The target is the phosphatase-like domain-containing protein annotated as a beta-lactamase hydrolase-like protein, from Pseudomonadota.

Target sequence: MAILKLDEHLYISPQLTKADAEQIAQLGIKTVICNRPDREEESQPDFAQIKQWLEQAGVTGFHHQPVTARDIQKHDVETFRQLIGQAEYPVLAYCRTGTRCSLLWGFRRAAEGMPVDEIIRRAQAAGVNLENFRERLDNARV

Starting nanobody, numbered sequentially along the chain: EVQLVESGGGVVQPGGSLRLSCVASRITFPIKYAAWYRQTPGNQRDWLATINLRGFTAYADSVKGRFTVSRDNAKNTVYLQMNSLRPEDTALYYCRDDKRKYWGQGTLVTVSS

Here is the predicted structure of the unmutated complex.
Amino acid sequence: MAILKLDEHLYISPQLTKADAEQIAQLGIKTVICNRPDREEESQPDFAQIKQWLEQAGVTGFHHQPVTARDIQKHDVETFRQLIGQAEYPVLAYCRTGTRCSLLWGFRRAAEGMPVDEIIRRAQAAGVNLENFRERLDNARV
Amino acid sequence: EVQLVESGGGVVQPGGSLRLSCVASRITFPIKYAAWYRQTPGNQRDWLATINLRGFTAYADSVKGRFTVSRDNAKNTVYLQMNSLRPEDTALYYCRDDKRKYWGQGTLVTVSS
């Protein structure tokens, strides 16, 4: 499991577990955003459990913004942007694989004008393959 | 077809500044995504900065904080202000209409002592 930097002040990760608390403390993460609905898998720690574990690692901001990759709308992207913009840094966003949080970031960057090739390259460097979302990312550049 | 003409390239010492201009012609509406790229011999063109029609910007890490993209839609012109120039900034600089995918011809920037 890897907590990797996606952008200035923003890390992403697959599903967090209790074992991640030490690395989260070492990175100095202050805010955690969960983009995964609770109970997607039976063994999944829910967001309340993650909060309980990470408060002792120095995390003081917790936000639950569940989405599914197919249903991400413009308002979801704006909500994610606002959460990051108001957060104490650094921010860690997680979901099951990191894909949903990377997409929320990627749709915002595409709308700002970042080339889709660059978005995919940065996501890949942070451990997430967004190649299958290329058309949707390009369409966000309206 | 859209035509893009870059200007403002030249020779400058390290630490210096240059302002590039890109004038668009043969267009019926402003460039939605105006971008700057640069290219050194033997390499692919590297994205540097984009400004969208609403004025939001994005920058490559290598130039963030030193370069500023801006636009004047009344003049169909996009600018790249380059500060704190380094020898590794030496390149051909291209303007691009990133939505319509048209390139300018490039303007050469040389940073040397």
């Amino acid at each position: 499991m890897a907590i990797l930097k996606l952008d200035e002040h923003l890390y992403i990760s697959p599903q967090l577990t209790k074992a991640d608390a030490e690395q989260i403390a070492q990175l100095g993460i202050k805010t955690v955003i969960c983009n995964r609905p609770d109970r997607e898998e039976e063994s999944q720690p829910d967001f309340a459990q993650i909060k309980q574990w990470l408060e002792q690692a120095g995390v003081t901001g917790f936000h639950h913004q569940p989405v599914t990759a197919r249903d991400i709308q413009k308002h979801d992207v704006e909500t994610f942007r606002q959460l990051i913009g108001q957060a104490e840094y650094p921010v860690l966003a997680y979901c099951r694989t990191g894909t949903r949080c990377s997409l929320l970031w990627g749709f915002r960057r595409a709308a700002e004008g970042m080339p889709v090739d660059e978005i995919i390259r940065r996501a890949q460097a942070a451990g997430v393959n967004l190649e299958n979302f290329r058309e949707r990312l390009d369409n966000a550049r309206v | 077809e859209v035509q893009l003409v870059e200007s403002g390239g030249g020779v400058v010492q390290p630490g210096g500044s240059l302002r590039l201009s890109c004038v668009a012609s043969r267009i019926t509406f402003p460039i939605k995504y105006a971008a700057w790229y640069r290219q050194t011999p033997g390499n692919q063109r590297d994205w540097l900065a984009t400004i969208n029609l609403r004025g939001f910007t994005a920058y490559a890490d290598s130039v963030k904080g030193r370069f500023t993209v801006s636009r004047d839609n009344a003049k169909n012109t996009v600018y790249l202000q380059m500060n704190s120039l380094r020898p590794e900034d030496t390149a051909l600089y291209y303007c691009r209409d990133d939505k319509r995918k048209y390139w300018g011809q490039g303007t050469l920037v040389t940073v040397s002592s």

All structures and binding effects described here are computed predictions rather than measurements.

## Variant 1: Ala58Met

Ala58Met, in the nanobody's CDR2, is disfavored by the calculation. In the parent, the best design so far, the alanine methyl rests against target Met114. With methionine, the complex cannot be modelled reliably. The longer side chain may need more room than this spot offers, although the uncertain structure cannot confirm that.

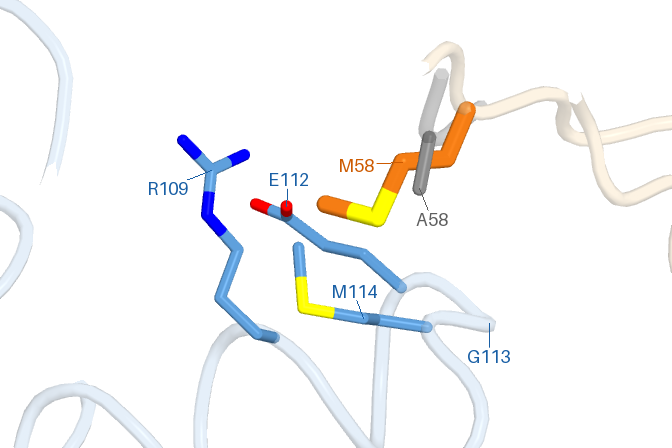
Ala58Met near target Arg109, Glu112, Gly113 and Met114, with the old side chain gray, the new one orange and target residues blue. Each close-up shows one of several predicted models, with close polar atoms joined by dashes; the text goes by what most predictions agree on, which may be fewer bonds.

## Variant 2: Tyr33Ser

The calculation strongly disfavors Tyr33Ser in CDR1. The parent's tyrosine hydrogen-bonds to the backbone of target Ala111, Arg141 and Val142, and lies against Gly113, Arg141 and Val142. The serine variant has no dependable binding geometry. Serine keeps a hydroxyl but holds it close to its own backbone, probably too far from these partners.

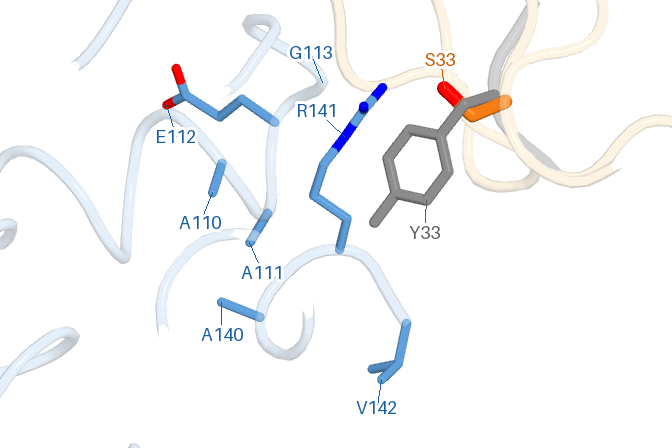
Tyr33Ser laid onto the parent's pose, with target Ala111, Gly113, Arg141 and Val142.

## Variant 3: Tyr33Glu

Tyr33Glu is also disfavored by a large margin, and its placement on the target is uncertain. A glutamate might in principle pair with target Arg141. However, it gives up the tyrosine's flat ring, and its carboxylate cannot donate a hydrogen bond to backbone oxygens, which may explain the loss.

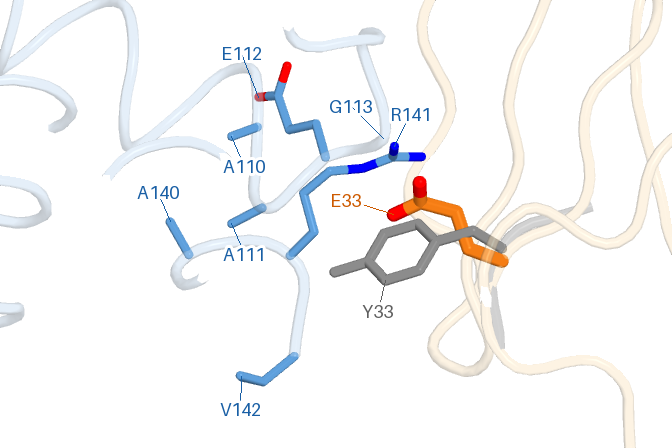
Tyr33Glu laid onto the parent's pose, near target Ala111, Gly113, Arg141 and Val142.

## Variant 4: Tyr33His

Histidine at the same CDR1 position is disfavored by the calculation, though less severely. Its ring still meets target Arg141 and Val142, but the tyrosine's hydrogen bonds and Gly113 contact disappear. Elsewhere, binder Asn52 loses its bond to target Ala111, binder Ala58 leaves target Met114, and the salt bridge from binder Asp61 to target Arg122 breaks. The smaller ring appears to do only part of tyrosine's job.

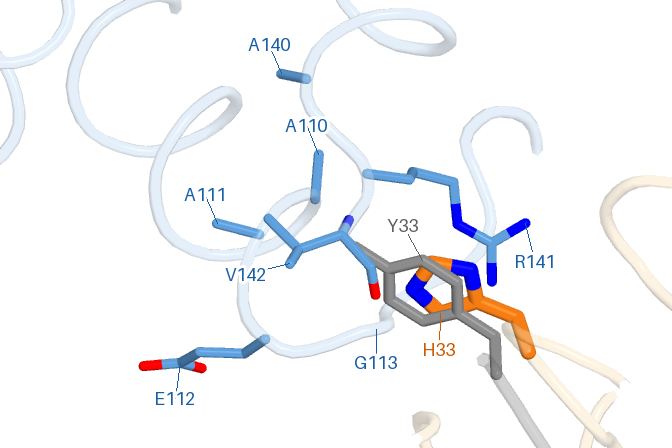
Tyr33His with target Ala111, Gly113, Arg141 and Val142.

## Variant 5: Tyr33Val

Tyr33Val is heavily disfavored. No trustworthy arrangement of the complex emerges, so the new contacts are unknown. Valine is hydrophobic, but it is short and has no polar tip, so it is unlikely to replace either the ring's contact with target Arg141 and Val142 or the backbone hydrogen bonds.

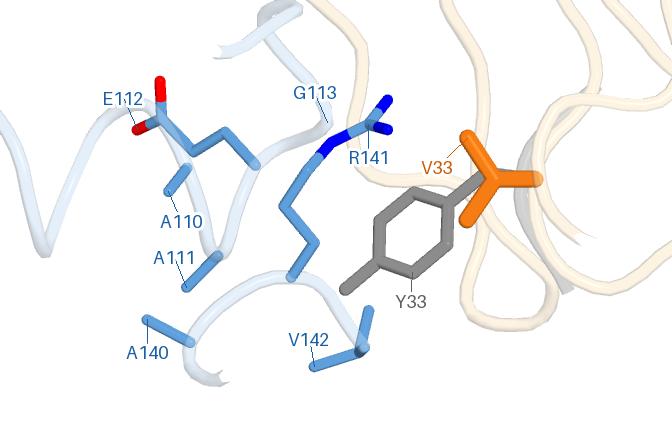
Tyr33Val near target Ala111, Gly113, Arg141 and Val142.

## Variant 6: Asp98Glu

In CDR3, the calculation disfavors Asp98Glu. The parent's aspartate forms a salt bridge with target Arg141, whereas the glutamate variant cannot be placed with confidence. Since the charge is unchanged, the result suggests that geometry matters: an extra methylene may carry the carboxylate beyond its best position.

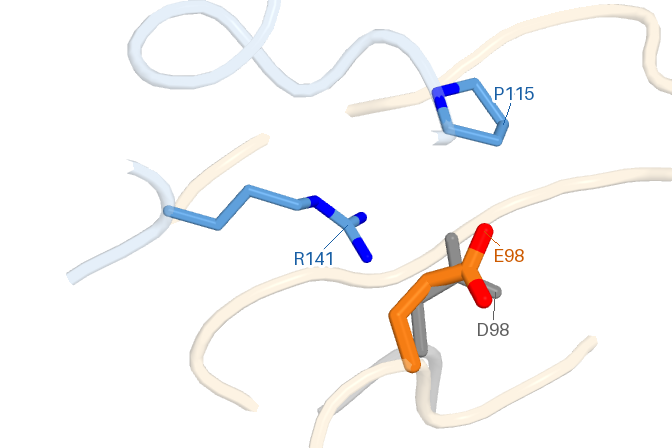
Asp98Glu with target Pro115 and Arg141.

## Variant 7: Tyr33Gln

Tyr33Gln, in CDR1, is strongly disfavored by the calculation and leaves the binding mode unresolved. Glutamine can donate hydrogen bonds, as tyrosine does to the target backbone, but it is shorter and more flexible. A polar group without the rigid ring beneath it does not seem to be enough.

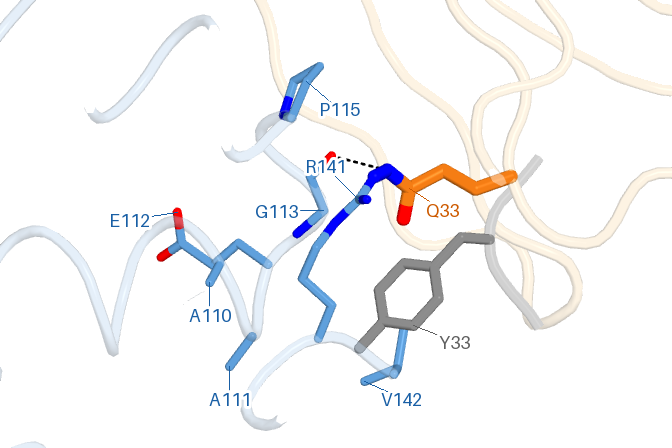
Tyr33Gln near target Ala111, Gly113, Arg141 and Val142.

## Variant 8: Tyr59Asn

The CDR2 replacement Tyr59Asn is disfavored. Both the old tyrosine and the new asparagine only graze target Arg122, so the contacts do not explain the difference. The tyrosine may help support the nanobody's own structure, but that is conjecture.

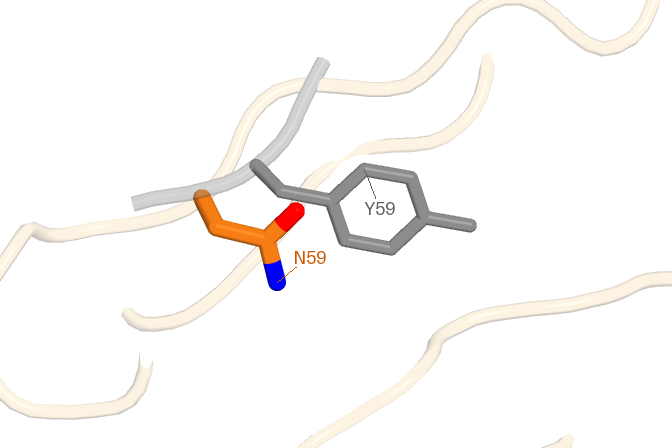
Tyr59Asn, with no target residue near enough to be drawn.

## Variant 9: Asn52Met

The calculation disfavors Asn52Met, also in CDR2, by a wide margin. The parent's asparagine hydrogen-bonds to the backbone of target Ala111, and the methionine variant yields no reliable complex. Methionine is longer and has no side-chain donor, so it probably both forfeits that bond and fits poorly against the exposed backbone.

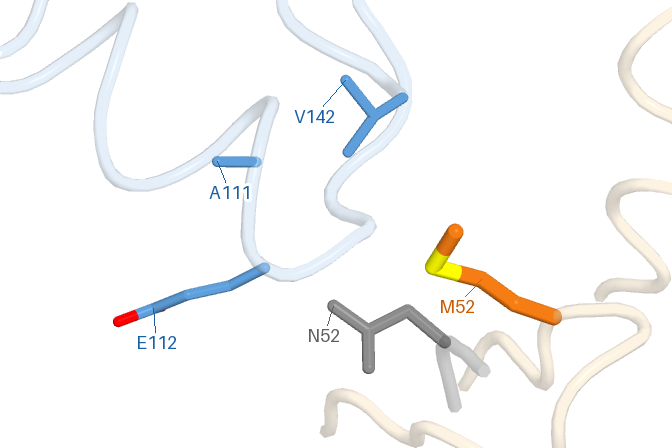
Asn52Met with target Ala111, Glu112 and Val142.

## Variant 10: Lys99Leu

Lys99Leu, in CDR3, is favored by the calculation and becomes the parent. The lysine only brushes target Arg141, and the leucine makes no persistent contact with the target. Removing a positive charge near the arginine may help, but the nanobody also shifts, which makes the cause hard to assign.

In the new position, binder Asn52 hydrogen-bonds to the backbone of target Val142, binder Ala58 meets target Gly113, and binder Asp61 comes near the like-charged target Asp7. Binder Tyr33 gives up its bond to target Ala111, and both it and binder Thr50 stop packing against target Gly113.

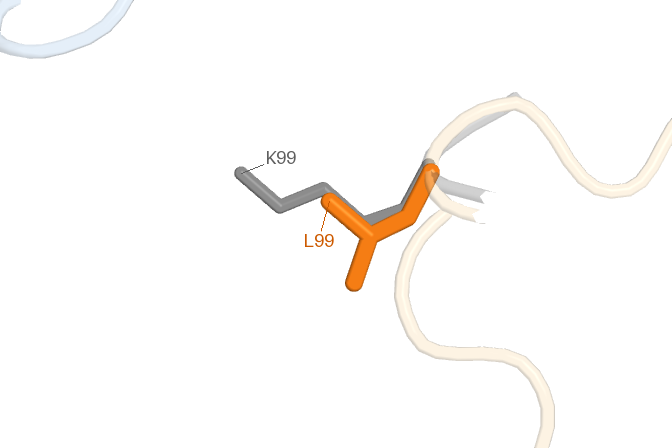
Lys99Leu with the old binder laid onto the new pose and no target residue near enough to be drawn.

## Variant 11: Tyr33Glu

On the parent carrying Leu99, Tyr33Glu is again strongly disfavored. The CDR1 tyrosine here lies against target Arg141 and hydrogen-bonds to the Val142 backbone, while glutamate leaves the complex poorly defined. Even after the shift, a negative charge is apparently no substitute for the ring and its hydroxyl.

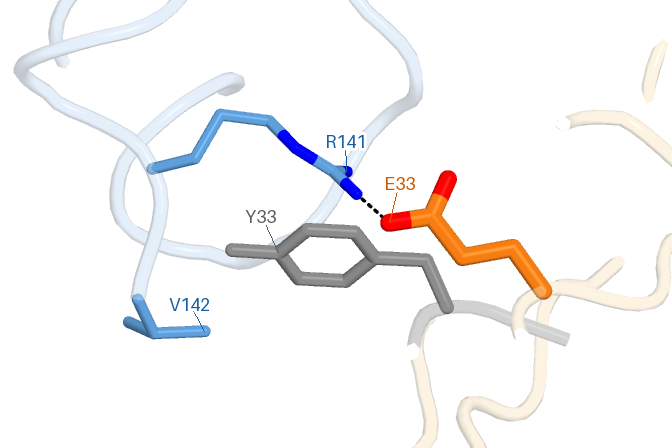
Tyr33Glu with target Arg141 and Val142.

## Variant 12: Arg96Lys

The calculation favors Arg96Lys in CDR3, and this replacement is carried forward alongside Leu99. Arginine and lysine both form a salt bridge with target Asp117. Nearby, binder Asp98 loses contact with target Pro115 and moves close to the like-charged target Asp117. Neither change is an obvious gain. Lysine's smaller charged group may fit better, but the contacts do not establish why it is preferred.

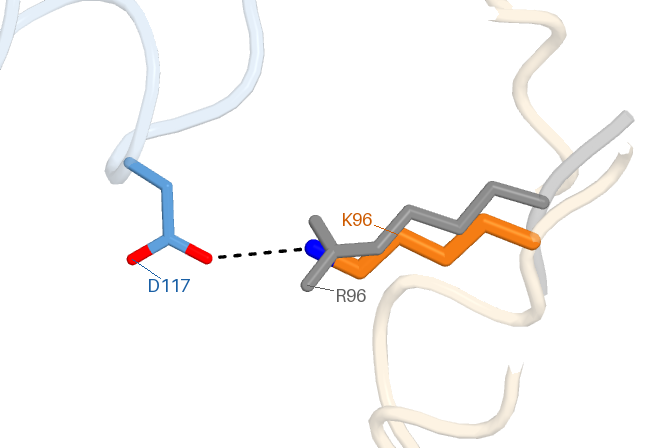
Arg96Lys with target Asp117.

## Variant 13: Tyr33Trp

Against the parent with Lys96 and Leu99, Tyr33Trp in CDR1 is heavily disfavored. Tryptophan keeps the tyrosine's contacts with target Arg141 and Val142 and also reaches Gly113, but the hydrogen bond to the Val142 backbone is gone. More aromatic surface does not appear to compensate, and the indole's donor is presumably in the wrong place.

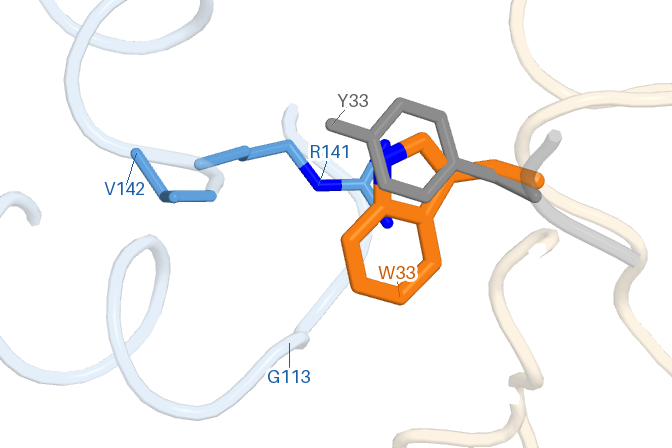
Tyr33Trp with target Gly113, Arg141 and Val142.

## Variant 14: Tyr33Phe

Tyr33Phe, which removes only the hydroxyl, is strongly disfavored by the calculation. The hydrogen bond to target Val142 is lost and the nanobody shifts, setting the ring against target Ala111, Glu112, Gly113 and Arg141. Binder Asn52 also loses its bond to that valine, while binder Lys32 gains one. Binder Ala58 moves from target Gly113 to Met114. This is the clearest sign that the hydroxyl itself helps hold the parent's arrangement.

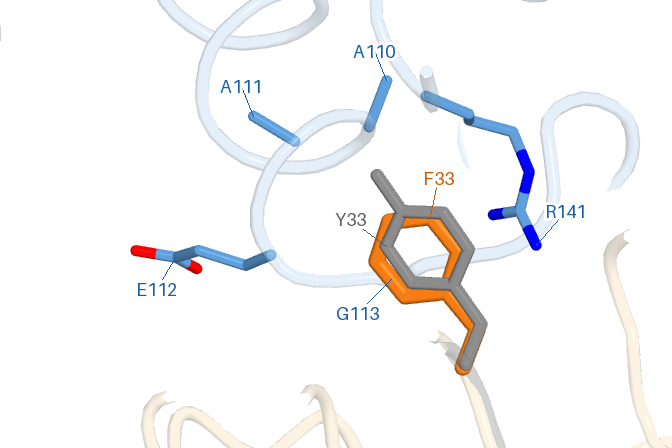
Tyr33Phe with the old binder laid onto the new pose, near target Ala111, Glu112, Gly113 and Arg141.

## Variant 15: Ala58Leu

Ala58Leu, in CDR2, is disfavored. Where alanine touches target Gly113, leucine spreads over Glu112, Gly113 and Met114, and the nanobody moves. Binder Trp47 leaves target Met114 and binder Asn52 loses its bond to target Val142. New backbone bonds from binder Lys32 to target Val142 and from binder Tyr33 to target Ala111 do not make up the difference. Together with the methionine result, this suggests that bulk at position 58 disturbs the surrounding fit.

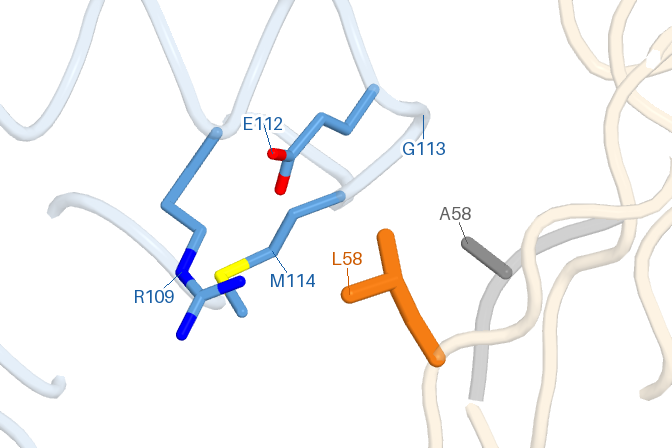
Ala58Leu with target Arg109, Glu112, Gly113 and Met114.

## Variant 16: Tyr33Ile

The calculation strongly disfavors Tyr33Ile in CDR1. Isoleucine contacts target Gly113 and Arg141 but retains neither the packing nor the hydrogen bond with Val142. As the nanobody shifts, binder Asn52 switches from the backbone of target Val142 to that of Ala111. As with phenylalanine, a purely hydrophobic side chain seems unable to hold the parent's position.

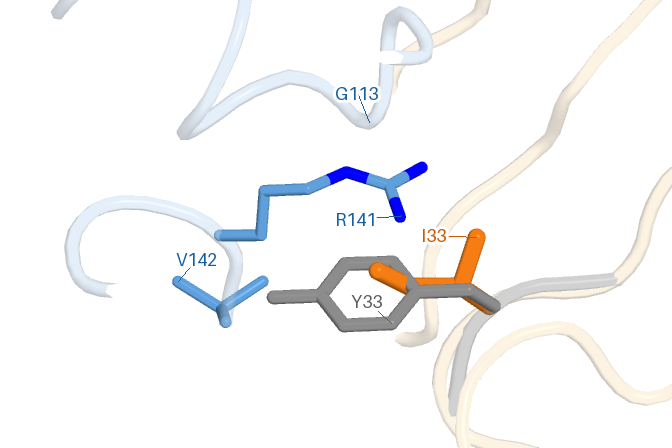
Tyr33Ile with the old binder laid onto the new pose, near target Gly113, Arg141 and Val142.

## Variant 17: Tyr33Gly

Tyr33Gly is disfavored by a large margin and gives no credible model of the complex. Glycine removes the whole side chain that meets target Arg141 and Val142. It probably leaves a gap at the interface and may also loosen CDR1.

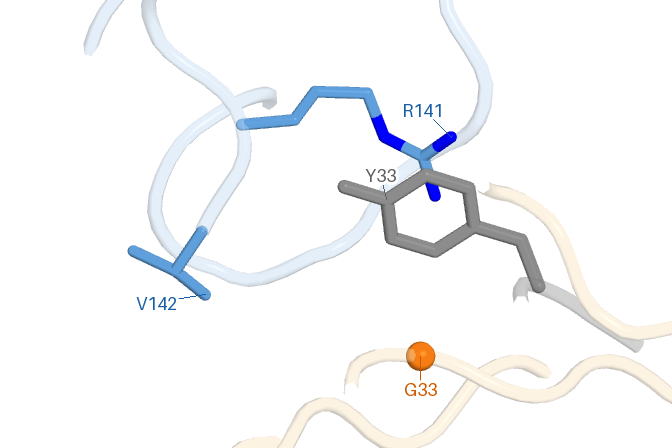
Tyr33Gly with target Arg141 and Val142.

## Variant 18: Asp98Ala

In CDR3, Asp98Ala is strongly disfavored by the calculation. The parent's aspartate forms a salt bridge with target Arg141 while sitting near target Asp117. Alanine removes both the attraction and the possible repulsion, and the resulting complex is uncertain. The salt bridge appears to outweigh the nearby like charge, and the earlier glutamate result suggests that it also needs aspartate's length.

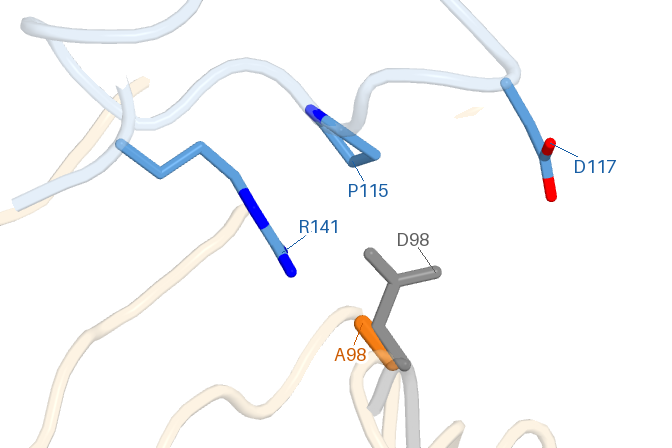
Asp98Ala with target Pro115, Asp117 and Arg141.

## The resulting design

The best design is variant 12, which carries Arg96Lys + Lys99Leu. The calculation favors it over the starting nanobody by a large margin, with moderate confidence in the modelled interface.

Final sequence: EVQLVESGGGVVQPGGSLRLSCVASRITFPIKYAAWYRQTPGNQRDWLATINLRGFTAYADSVKGRFTVSRDNAKNTVYLQMNSLRPEDTALYYCKDDLRKYWGQGTLVTVSS

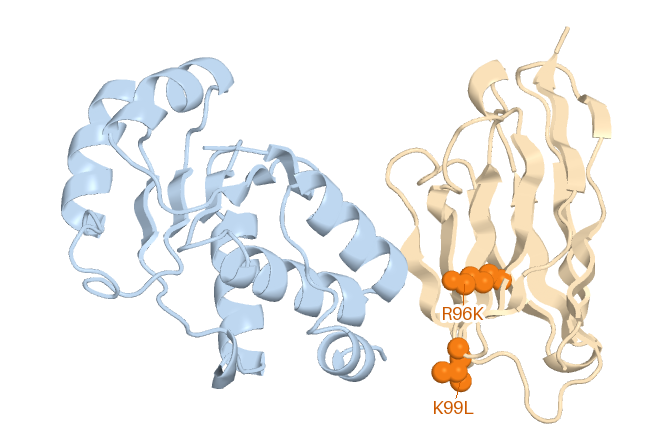
The whole final complex, with the target pale blue, the binder pale orange and the side chains of Lys96 and Leu99 as orange spheres.

## What the target wants from a binder

The predictions favor a binder that engages target Arg141 and Val142 together with the stretch from Gly113 to Glu118. Binder position 33 needs tyrosine, whose ring lies against target Arg141 and Val142 and whose hydroxyl appears to anchor it to the backbone. Every alternative tried is disfavored, including the other aromatics. Binder Asn52 also hydrogen-bonds to the backbone of target Val142, and methionine is a poor substitute. Binder Thr50 bonds to the backbone of target Gly113, and framework Trp47 covers target Met114, Pro115 and Glu118, although neither binder position was varied.

In CDR3, the predictions favor aspartate at 98 to pair with target Arg141, and lysine over arginine at 96 to pair with target Asp117. Binder Lys101, also unvaried, forms a salt bridge with that same aspartate. At 99, leucine is preferred to lysine despite making no steady contact.

The calculations argue against enlarging binder Ala58, lengthening or neutralizing Asp98, and replacing Tyr59 with asparagine. Like charges remain close in the final model, including binder Asp61 near target Asp7 and Glu8, and whether relieving that pairing would help is untested. At this site, extra contact surface is not predicted to pay when it costs a well-placed backbone hydrogen bond.